Researcher: A phenylalanine on a helix near the target's C-terminus meets both contacting helices of our minibinder. The target is a Chryseobacterium response regulator, possibly just one domain of it.

Target sequence: MSISIAIVEDEKNYNNALKKVIDYQTDMKVIAQFFDGNTALKNLYDLSPDVVMMDIQLQDMLGIDIIEKLRKGLPQTQFIMCTSFENDEMIFNSLKAGAMGYLIKGESMDKILSSIRDVYNGGAPMSFSIARRVLSHFERNTIEIKEFEELTKRETEIVEL

Starting binder: SAEELLELADRYLAQARRSGSDPAARRQILRKLRRLFNRVERRGVDPATQQEIVERVMRVLLIFIRAMQQ

Predicted structure:
Amino acid sequence: MSISIAIVEDEKNYNNALKKVIDYQTDMKVIAQFFDGNTALKNLYDLSPDVVMMDIQLQDMLGIDIIEKLRKGLPQTQFIMCTSFENDEMIFNSLKAGAMGYLIKGESMDKILSSIRDVYNGGAPMSFSIARRVLSHFERNTIEIKEFEELTKRETEIVEL
Amino acid sequence: SAEELLELADRYLAQARRSGSDPAARRQILRKLRRLFNRVERRGVDPATQQEIVERVMRVLLIFIRAMQQ
């Protein structure tokens, strides 16, 4: 039994390199390659792959938007973001959309392969540095929410005289 | 040790599953995760164990994301 993988990546050389490395493995196989978001949107639902390797910035749309549109209809499919760039907000929004992992394109192919296996088994692969950034983003947002809630409560108490 | 740090990560994941809907518990757990990552970075943990710790932490954060979207 092989892990079925779809790749969504508009950079042709990288998309093809991923396919070659993945297809060399005995436990996984690329069943589809997409080079833009629109074709991925049209076809991923019927393919129902086990894992999707998703770039964030595609020429025609954001990969985050694809996940958001498809995740309810693909409850068995796991999404790993694989991208050239890291931005705290995009990383956070990928997780909110339902991505289970976040990889930078400079990662070794061994790390990418292990991440596919991890997410297939229910893991959430990402680098320590990215995970630290996600955690810091959470802390800032949680602290800001508390400060706003305390101010609003004080304002309400003033009005209730 | 690296094994002790992983055990902490497992403990925090269990806490998040039990109380992740409570904002005060979420804030407390987030502080514990920050301290855990500081210890992992300072101590220098083997890559395999580091990856397991990161996995537990990310599962905690996914629990919190779901709770905050409700």
């Amino acid at each position: 039994m092989s892990i079925s993988i779809a790749i969504v990546e508009d950079e042709k050389n990288y998309n093809n390199a991923l396919k070659k490395v993945i297809d060399y493995q005995t436990d996984m196989k690329v069943i589809a390659q997409f080079f833009d978001g629109n074709t991925a949107l049209k076809n991923l639902y019927d393919l129902s792959p086990d894992v999707v390797m998703m770039d964030i910035q595609l020429q025609d749309m954001l990969g985050i938007d694809i996940i958001e549109k498809l995740r309810k209809g693909l409850p068995q499919t796991q999404f790993i973001m694989c991208t050239s760039f890291e931005n705290d907000e995009m990383i956070f929004n990928s997780l909110k959309a339902g991505a289970m992992g976040y990889l930078i394109k400079g990662e070794s192919m061994d790390k990418i392969l292990s991440s596919i296996r991890d997410v297939y088994n229910g893991g959430a692969p990402m680098s320590f540095s990215i995970a630290r950034r996600v955690l810091s983003h959470f802390e800032r947002n949680t602290i800001e929410i508390k400060e706003f809630e305390e101010l609003t409560k004080r304002e309400t108490e003033i009005v209730e005289l | 040790s690296a094994e002790e740090l992983l055990e902490l990560a497992d403990r925090y994941l269990a806490q998040a599953r039990r109380s992740g809907s409570d904002p005060a518990a979420r804030r407390q757990i987030l502080r514990k995760l920050r301290r855990l990552f500081n210890r992992v970075e300072r101590r220098g943990v083997d890559p395999a164990t580091q990856q397991e710790i990161v996995e537990r932490v990310m599962r905690v954060l996914l629990i919190f994301i779901r709770a905050m979207q409700q």

Modeller: That is Phe138. All structures and binding outcomes here are computed from modelled complexes, not measured. Every residue we mention above position 70 is the target's; the rest are the binder's.

Researcher: The first trial changes phenylalanine 37 to leucine, in binder helix 2. Is that bad news for binding?

Modeller: No, the prediction is neutral. Phe37 lies against target Phe128, Ala131, Arg132 and Leu135. Leucine keeps Phe128 and Arg132, which apparently suffices. The start remains the running best.

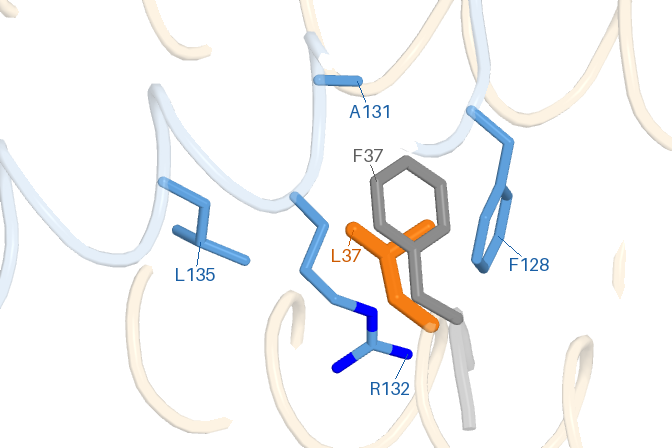
Phenylalanine 37 to leucine beside Phe128 and Arg132, with the old side chain gray, the new orange and target residues blue. Dashes in these pictures mark polar contacts in a single prediction; the discussion ignores those that don't recur across predictions.

Researcher: Would skipping phenylalanine 37 to methionine mean missing a better binder?

Modeller: No, predicted binding is about the same. Flexible, nonpolar methionine gives up only Leu135, so the ring seems dispensable.

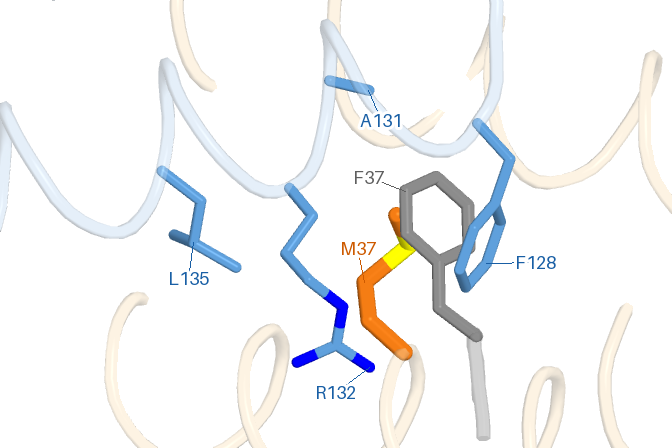
Phenylalanine 37 to methionine near Phe128, Ala131 and Leu135.

Researcher: What do arginine 27 to glutamine, methionine 58 to glycine and arginine 59 to glutamine do together?

Modeller: Predicted binding holds steady. Gln27 removes a positive charge near target Lys146. In helix 3, Met58's packing on Leu95 and Ala131 goes, as does Arg59's hydrogen bond to the Gly122 backbone. The binder shifts and gains contacts with Ala124, perhaps compensating.

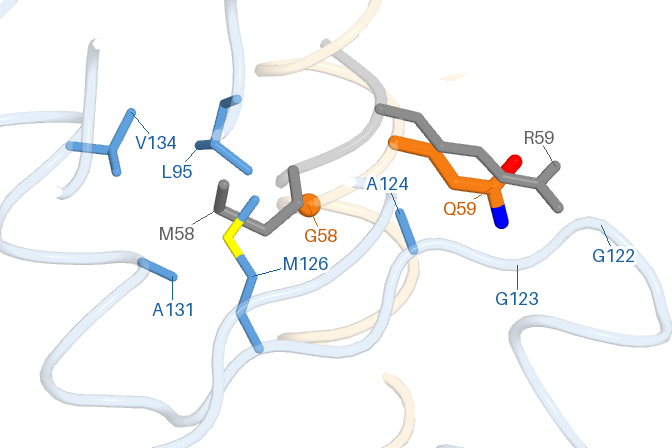
Methionine 58 to glycine and arginine 59 to glutamine near Leu95, Gly122 and Met126.

Researcher: True or false: changing phenylalanine 64 to asparagine makes binding weaker.

Modeller: True, it is predicted to be far weaker. Asparagine still touches target Phe138, but the binder shifts. A small polar amide is probably a poor partner for that ring.

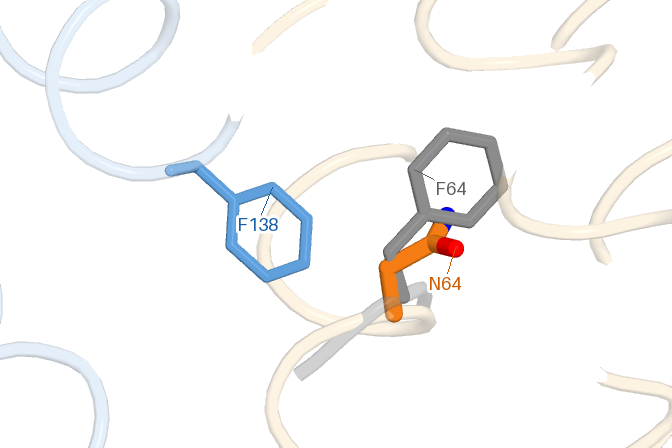
Phenylalanine 64 to asparagine against Phe138.

Researcher: Do glutamate 41 to asparagine, glutamine 50 to tryptophan and isoleucine 65 to methionine improve binding?

Modeller: No, the prediction is far worse. Originally, Glu41 forms a salt bridge with target Arg132, Gln50 touches Phe128, and Ile65 nestles among Phe92, Leu95, Lys96 and Phe138. The variant cannot be placed reliably, so contacts offer no explanation.

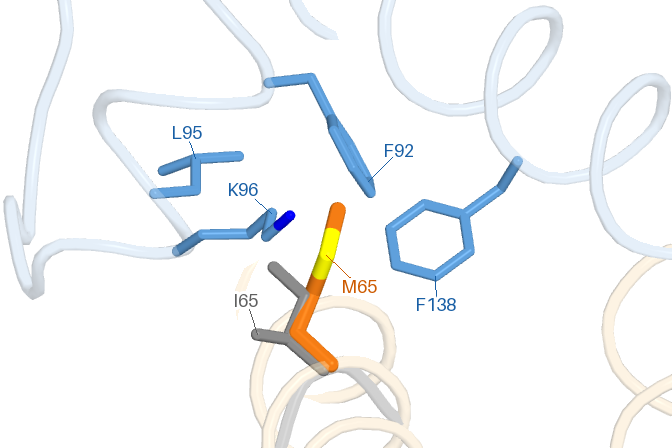
Isoleucine 65 to methionine near Phe92, Leu95 and Phe138, with the variant laid onto the earlier pose.

Researcher: Are phenylalanine 37 to aspartate, valine 40 to alanine and valine 54 to tyrosine bad news?

Modeller: Yes, predicted binding suffers. Asp37 trades its packing for a salt bridge with target Arg132, Ala40 loses Phe128, and Tyr54 reaches Arg132 instead of Met126. Lost nonpolar coverage may outweigh the charge pair.

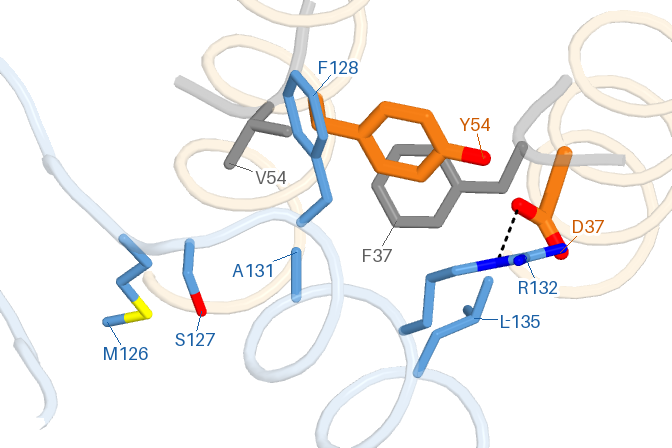
Phenylalanine 37 to aspartate and valine 54 to tyrosine around Phe128 and Arg132.

Researcher: Would we miss anything by dropping asparagine 38 to glutamate, glutamate 55 to arginine and leucine 61 to threonine?

Modeller: No, modelled binding declines. Arg55 pairs with target Asp118, but position 38 loses its hydrogen bond to Arg132. Smaller, polar Thr61 keeps Phe138 while leaving Val134 and Leu135. Either loss could matter.

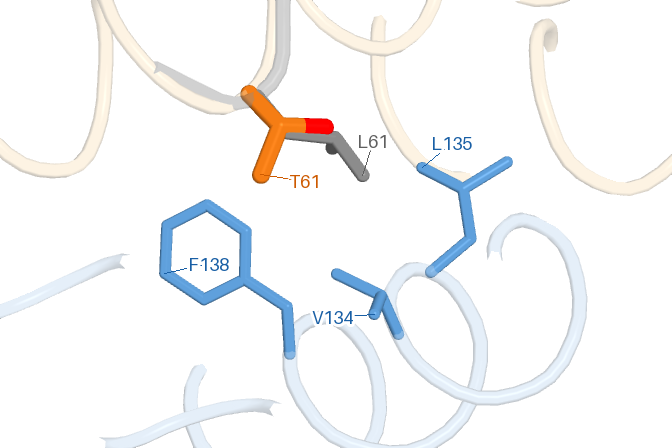
Leucine 61 to threonine near Val134, Leu135 and Phe138.

Researcher: What do leucine 30 to histidine, glutamate 41 to serine and glutamate 55 to arginine do?

Modeller: They weaken predicted binding. Arg55 again pairs with target Asp118, while Ser41 reduces the Arg132 salt bridge to a hydrogen bond. His30 bonds to the Leu135 backbone but puts a polar ring beside Phe138. No single cause stands out.

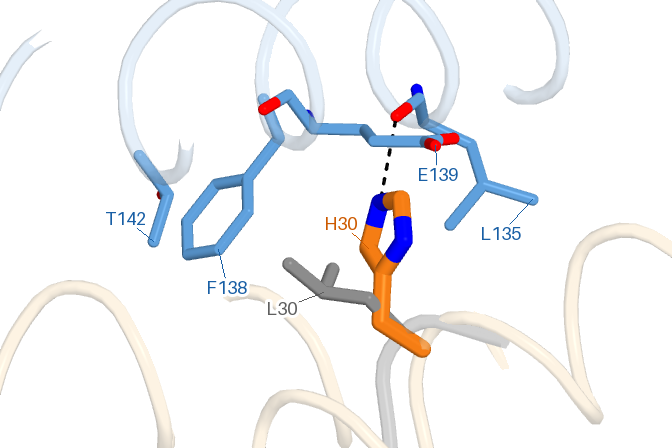
Leucine 30 to histidine near Leu135, Phe138 and Glu139.

Researcher: True or false: arginine 27 to glutamine, phenylalanine 37 to leucine and arginine 59 to glutamine loosen binding.

Modeller: False, the predictions are roughly equal. Leu37 covers target Phe128, Arg132 and Leu135, while Gln27 only grazes Thr142 and Gln59 loses touch. Neither arginine looks essential.

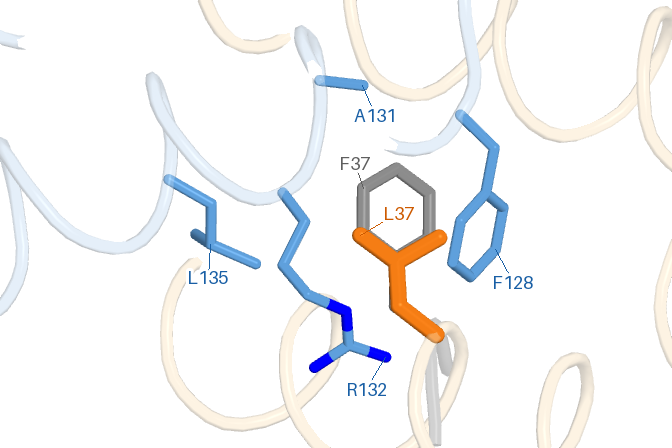
Phenylalanine 37 to leucine near Phe128, Arg132 and Leu135.

Researcher: Do glutamine 50 to methionine, glutamine 51 to arginine and glutamate 55 to tryptophan help?

Modeller: No, predicted binding stays about level. Met50 keeps target Phe128, and Arg51 merely brushes Asp118. Trp55 adds packing on Ala124 and a bond to the Gly122 backbone, without evident benefit.

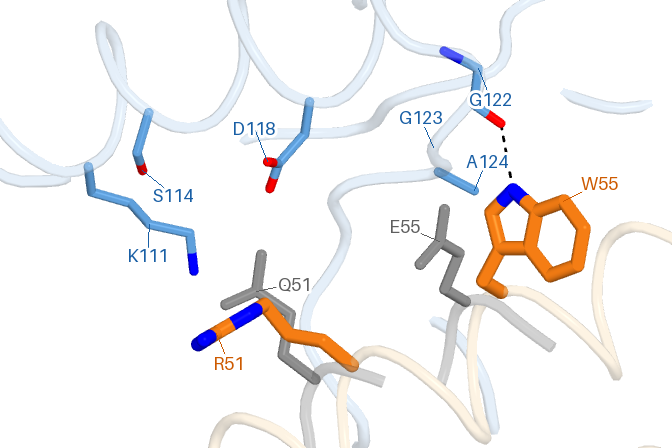
Glutamate 55 to tryptophan and glutamine 51 to arginine near Asp118, Gly122 and Ala124.

Researcher: Is there trouble in leucine 30 to tyrosine, arginine 59 to glycine and isoleucine 65 to histidine?

Modeller: Yes, predicted binding falls sharply. Tyr30 keeps target Phe138, Gly59 loses the Gly122 bond, and polar His65 loses Phe92 and Leu95. That bond was expendable earlier, so I suspect the vacated hydrophobic patch, though glycine may also destabilize the helix.

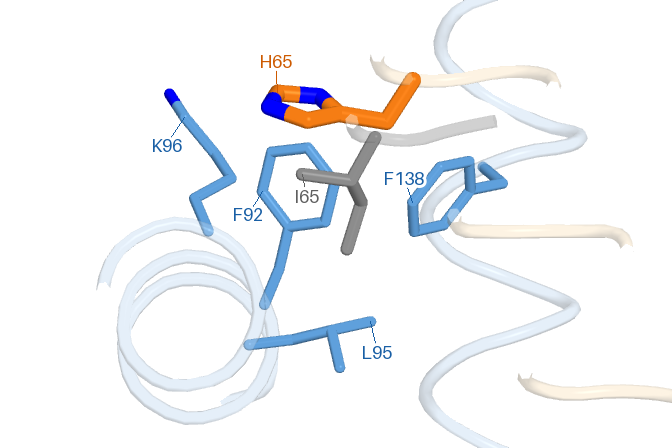
Isoleucine 65 to histidine near Phe92, Leu95 and Phe138.

Researcher: Would omitting glutamate 55 to serine with leucine 62 to valine cost us a better binder?

Modeller: Yes, the pair is predicted to bind better and becomes the running best. Glu55 rested on target Gly123; Ser55 hydrogen-bonds to the Ala124 backbone. Val62 retains Leu95 and Met100. Shorter side chains may fit this loop region better, but their contributions are not separated.

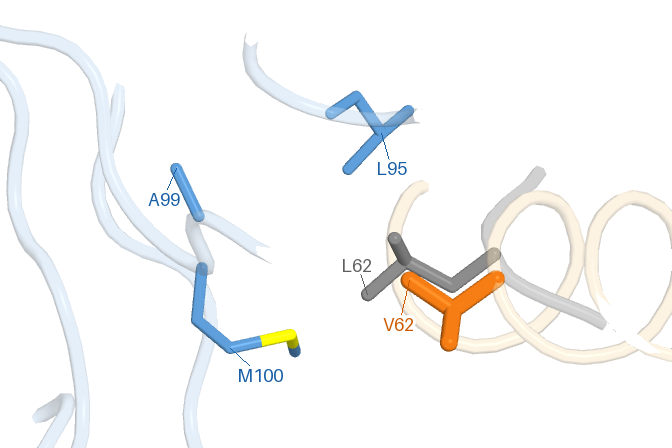
Leucine 62 to valine beside Leu95 and Met100.

Researcher: On that design, what does methionine 58 to glycine do?

Modeller: Nothing notable in the prediction, so it is not kept. Packing on target Ala131 and Val134 disappears, while Gln51 bonds to Ser114 and Ser55 to Asp118, possibly an even trade.

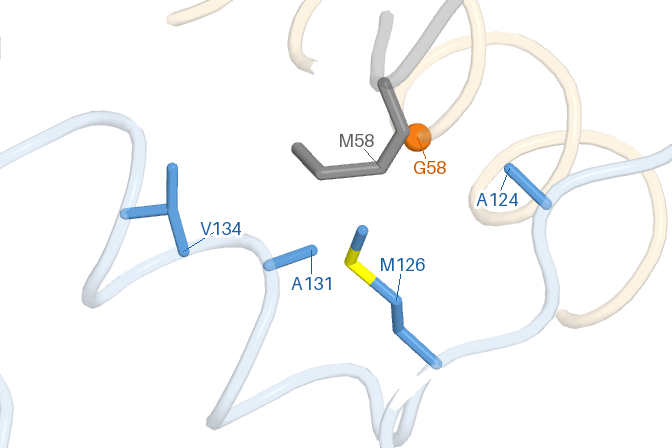
Methionine 58 to glycine near Ala124, Met126 and Val134.

Researcher: True or false: glutamine 28 to arginine, methionine 58 to glycine and valine 62 to isoleucine bind less tightly than the running best.

Modeller: False, predicted binding is tighter, and all are carried forward. The Ser114 and Asp118 bonds reappear, and the larger Ile62 adds target Met126. Gly58 alone was neutral and Arg28 makes no lasting contact, so isoleucine is the likeliest contributor, though it is not isolated.

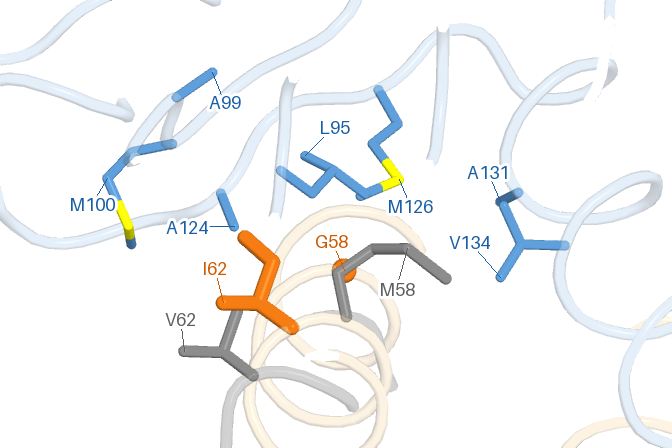
Valine 62 to isoleucine and methionine 58 to glycine near Leu95, Met100 and Met126.

Researcher: Does leucine 30 to lysine improve binding?

Modeller: No, the prediction worsens. Lysine keeps target Phe138 and adds Leu135, but its charge probably suits those nonpolar neighbours poorly. Binder Arg34 also stops packing against Glu139.

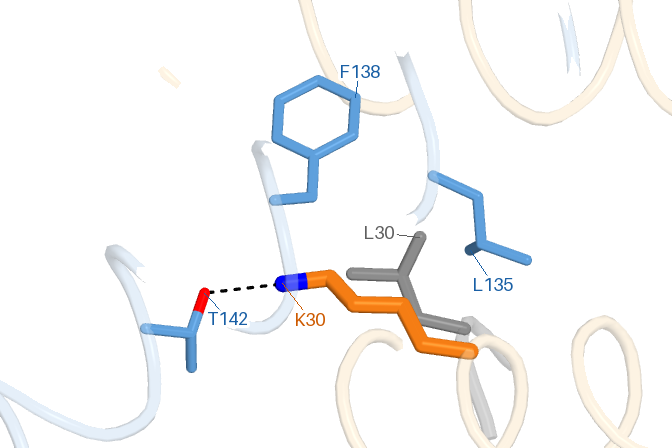
Leucine 30 to lysine beside Leu135 and Phe138.

Researcher: Are phenylalanine 37 to tyrosine and arginine 59 to aspartate bad news?

Modeller: Yes, the predicted loss is large. Tyr37 bonds to the target's Phe128 backbone but leaves Ala131. Asp59 gives up Gly122 and bonds to the Ala124 backbone, which Ser55 loses. Burying these polar groups may cost more than their bonds repay.

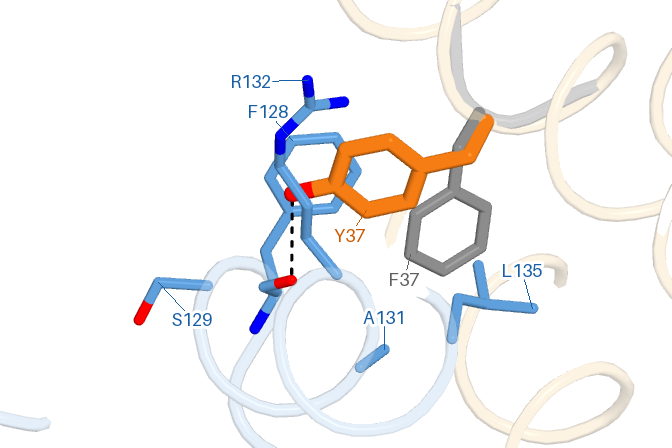
Phenylalanine 37 to tyrosine near Phe128 and Arg132, with the old binder laid onto the new pose.

Researcher: Would skipping leucine 30 to phenylalanine, phenylalanine 37 to tryptophan and glycine 58 to proline lose a better binder?

Modeller: No, predicted binding drops steeply. Phe30 adds target Leu135 and Glu139, Trp37 exchanges Arg132 for Leu135, and Pro58 presses against Ala124 and Met126. Several other binder residues lose contacts. Proline may distort helix 3, or the larger rings may crowd the interface.

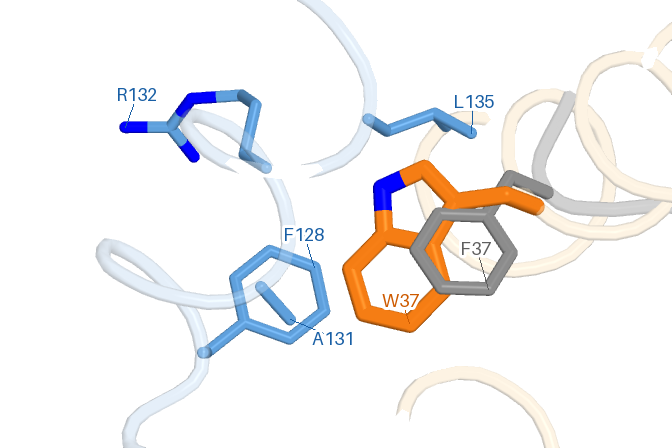
Phenylalanine 37 to tryptophan near Phe128, Ala131 and Leu135, with the old binder laid onto the new pose.

Researcher: What does leucine 61 to phenylalanine do?

Modeller: It strengthens predicted binding and is kept. The ring retains target Ala131, Val134 and Phe138 and adds Met126 and Leu135, apparently filling this hydrophobic surface more fully. Binder Arg34 also gains a hydrogen bond to Ser136.

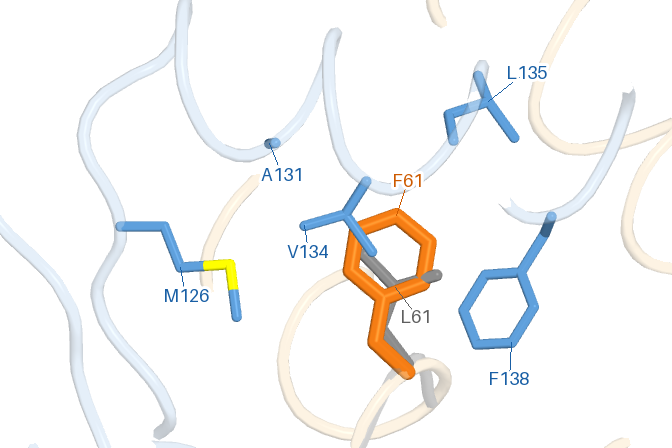
Leucine 61 to phenylalanine among Met126, Val134, Leu135 and Phe138.

Researcher: Which design is best overall?

Modeller: That one, predicted to bind far better than the start. It carries Arg28, Ser55, Gly58, Phe61 and Ile62.

Final binder: SAEELLELADRYLAQARRSGSDPAARRRILRKLRRLFNRVERRGVDPATQQEIVSRVGRVFIIFIRAMQQ

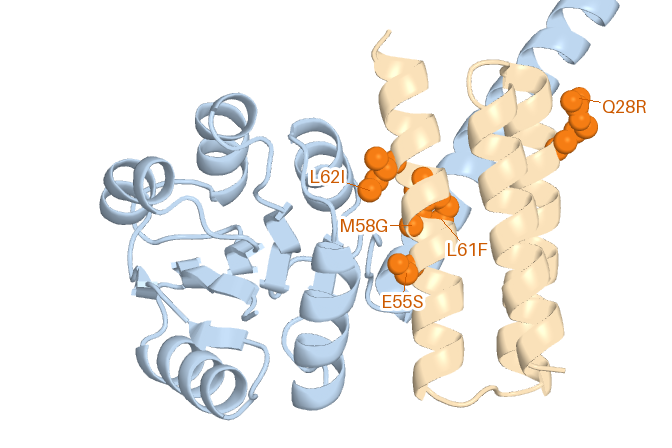
The final complex, target pale blue and binder pale orange, with side chains that differ from the start as orange spheres.

Researcher: So what does this target want?

Modeller: The predictions favor a hydrophobic centre: binder Phe61 spanning Met126 to Phe138, Phe64 and Leu30 against Phe138, Ile65 beside Phe92 and Leu95, and Ile62 on Met100. Position 37 covers Phe128 and accepts phenylalanine, leucine or methionine.

Around that, the favored design has small residues at 55 and 58, hydrogen bonds from Ser55 to Asp118 and Ala124 and from Gln51 to Ser114, and salt bridges from Glu41 to Arg132 and Arg34 to Glu139.

The predictions argue against asparagine at 64 and lysine at 30. Evidence from combined replacements also cautions against polar residues at 37, 61 and 65, tryptophan at 37 and proline at 58. Extra polar bonds bring no reliable predicted gain when hydrophobic packing is sacrificed.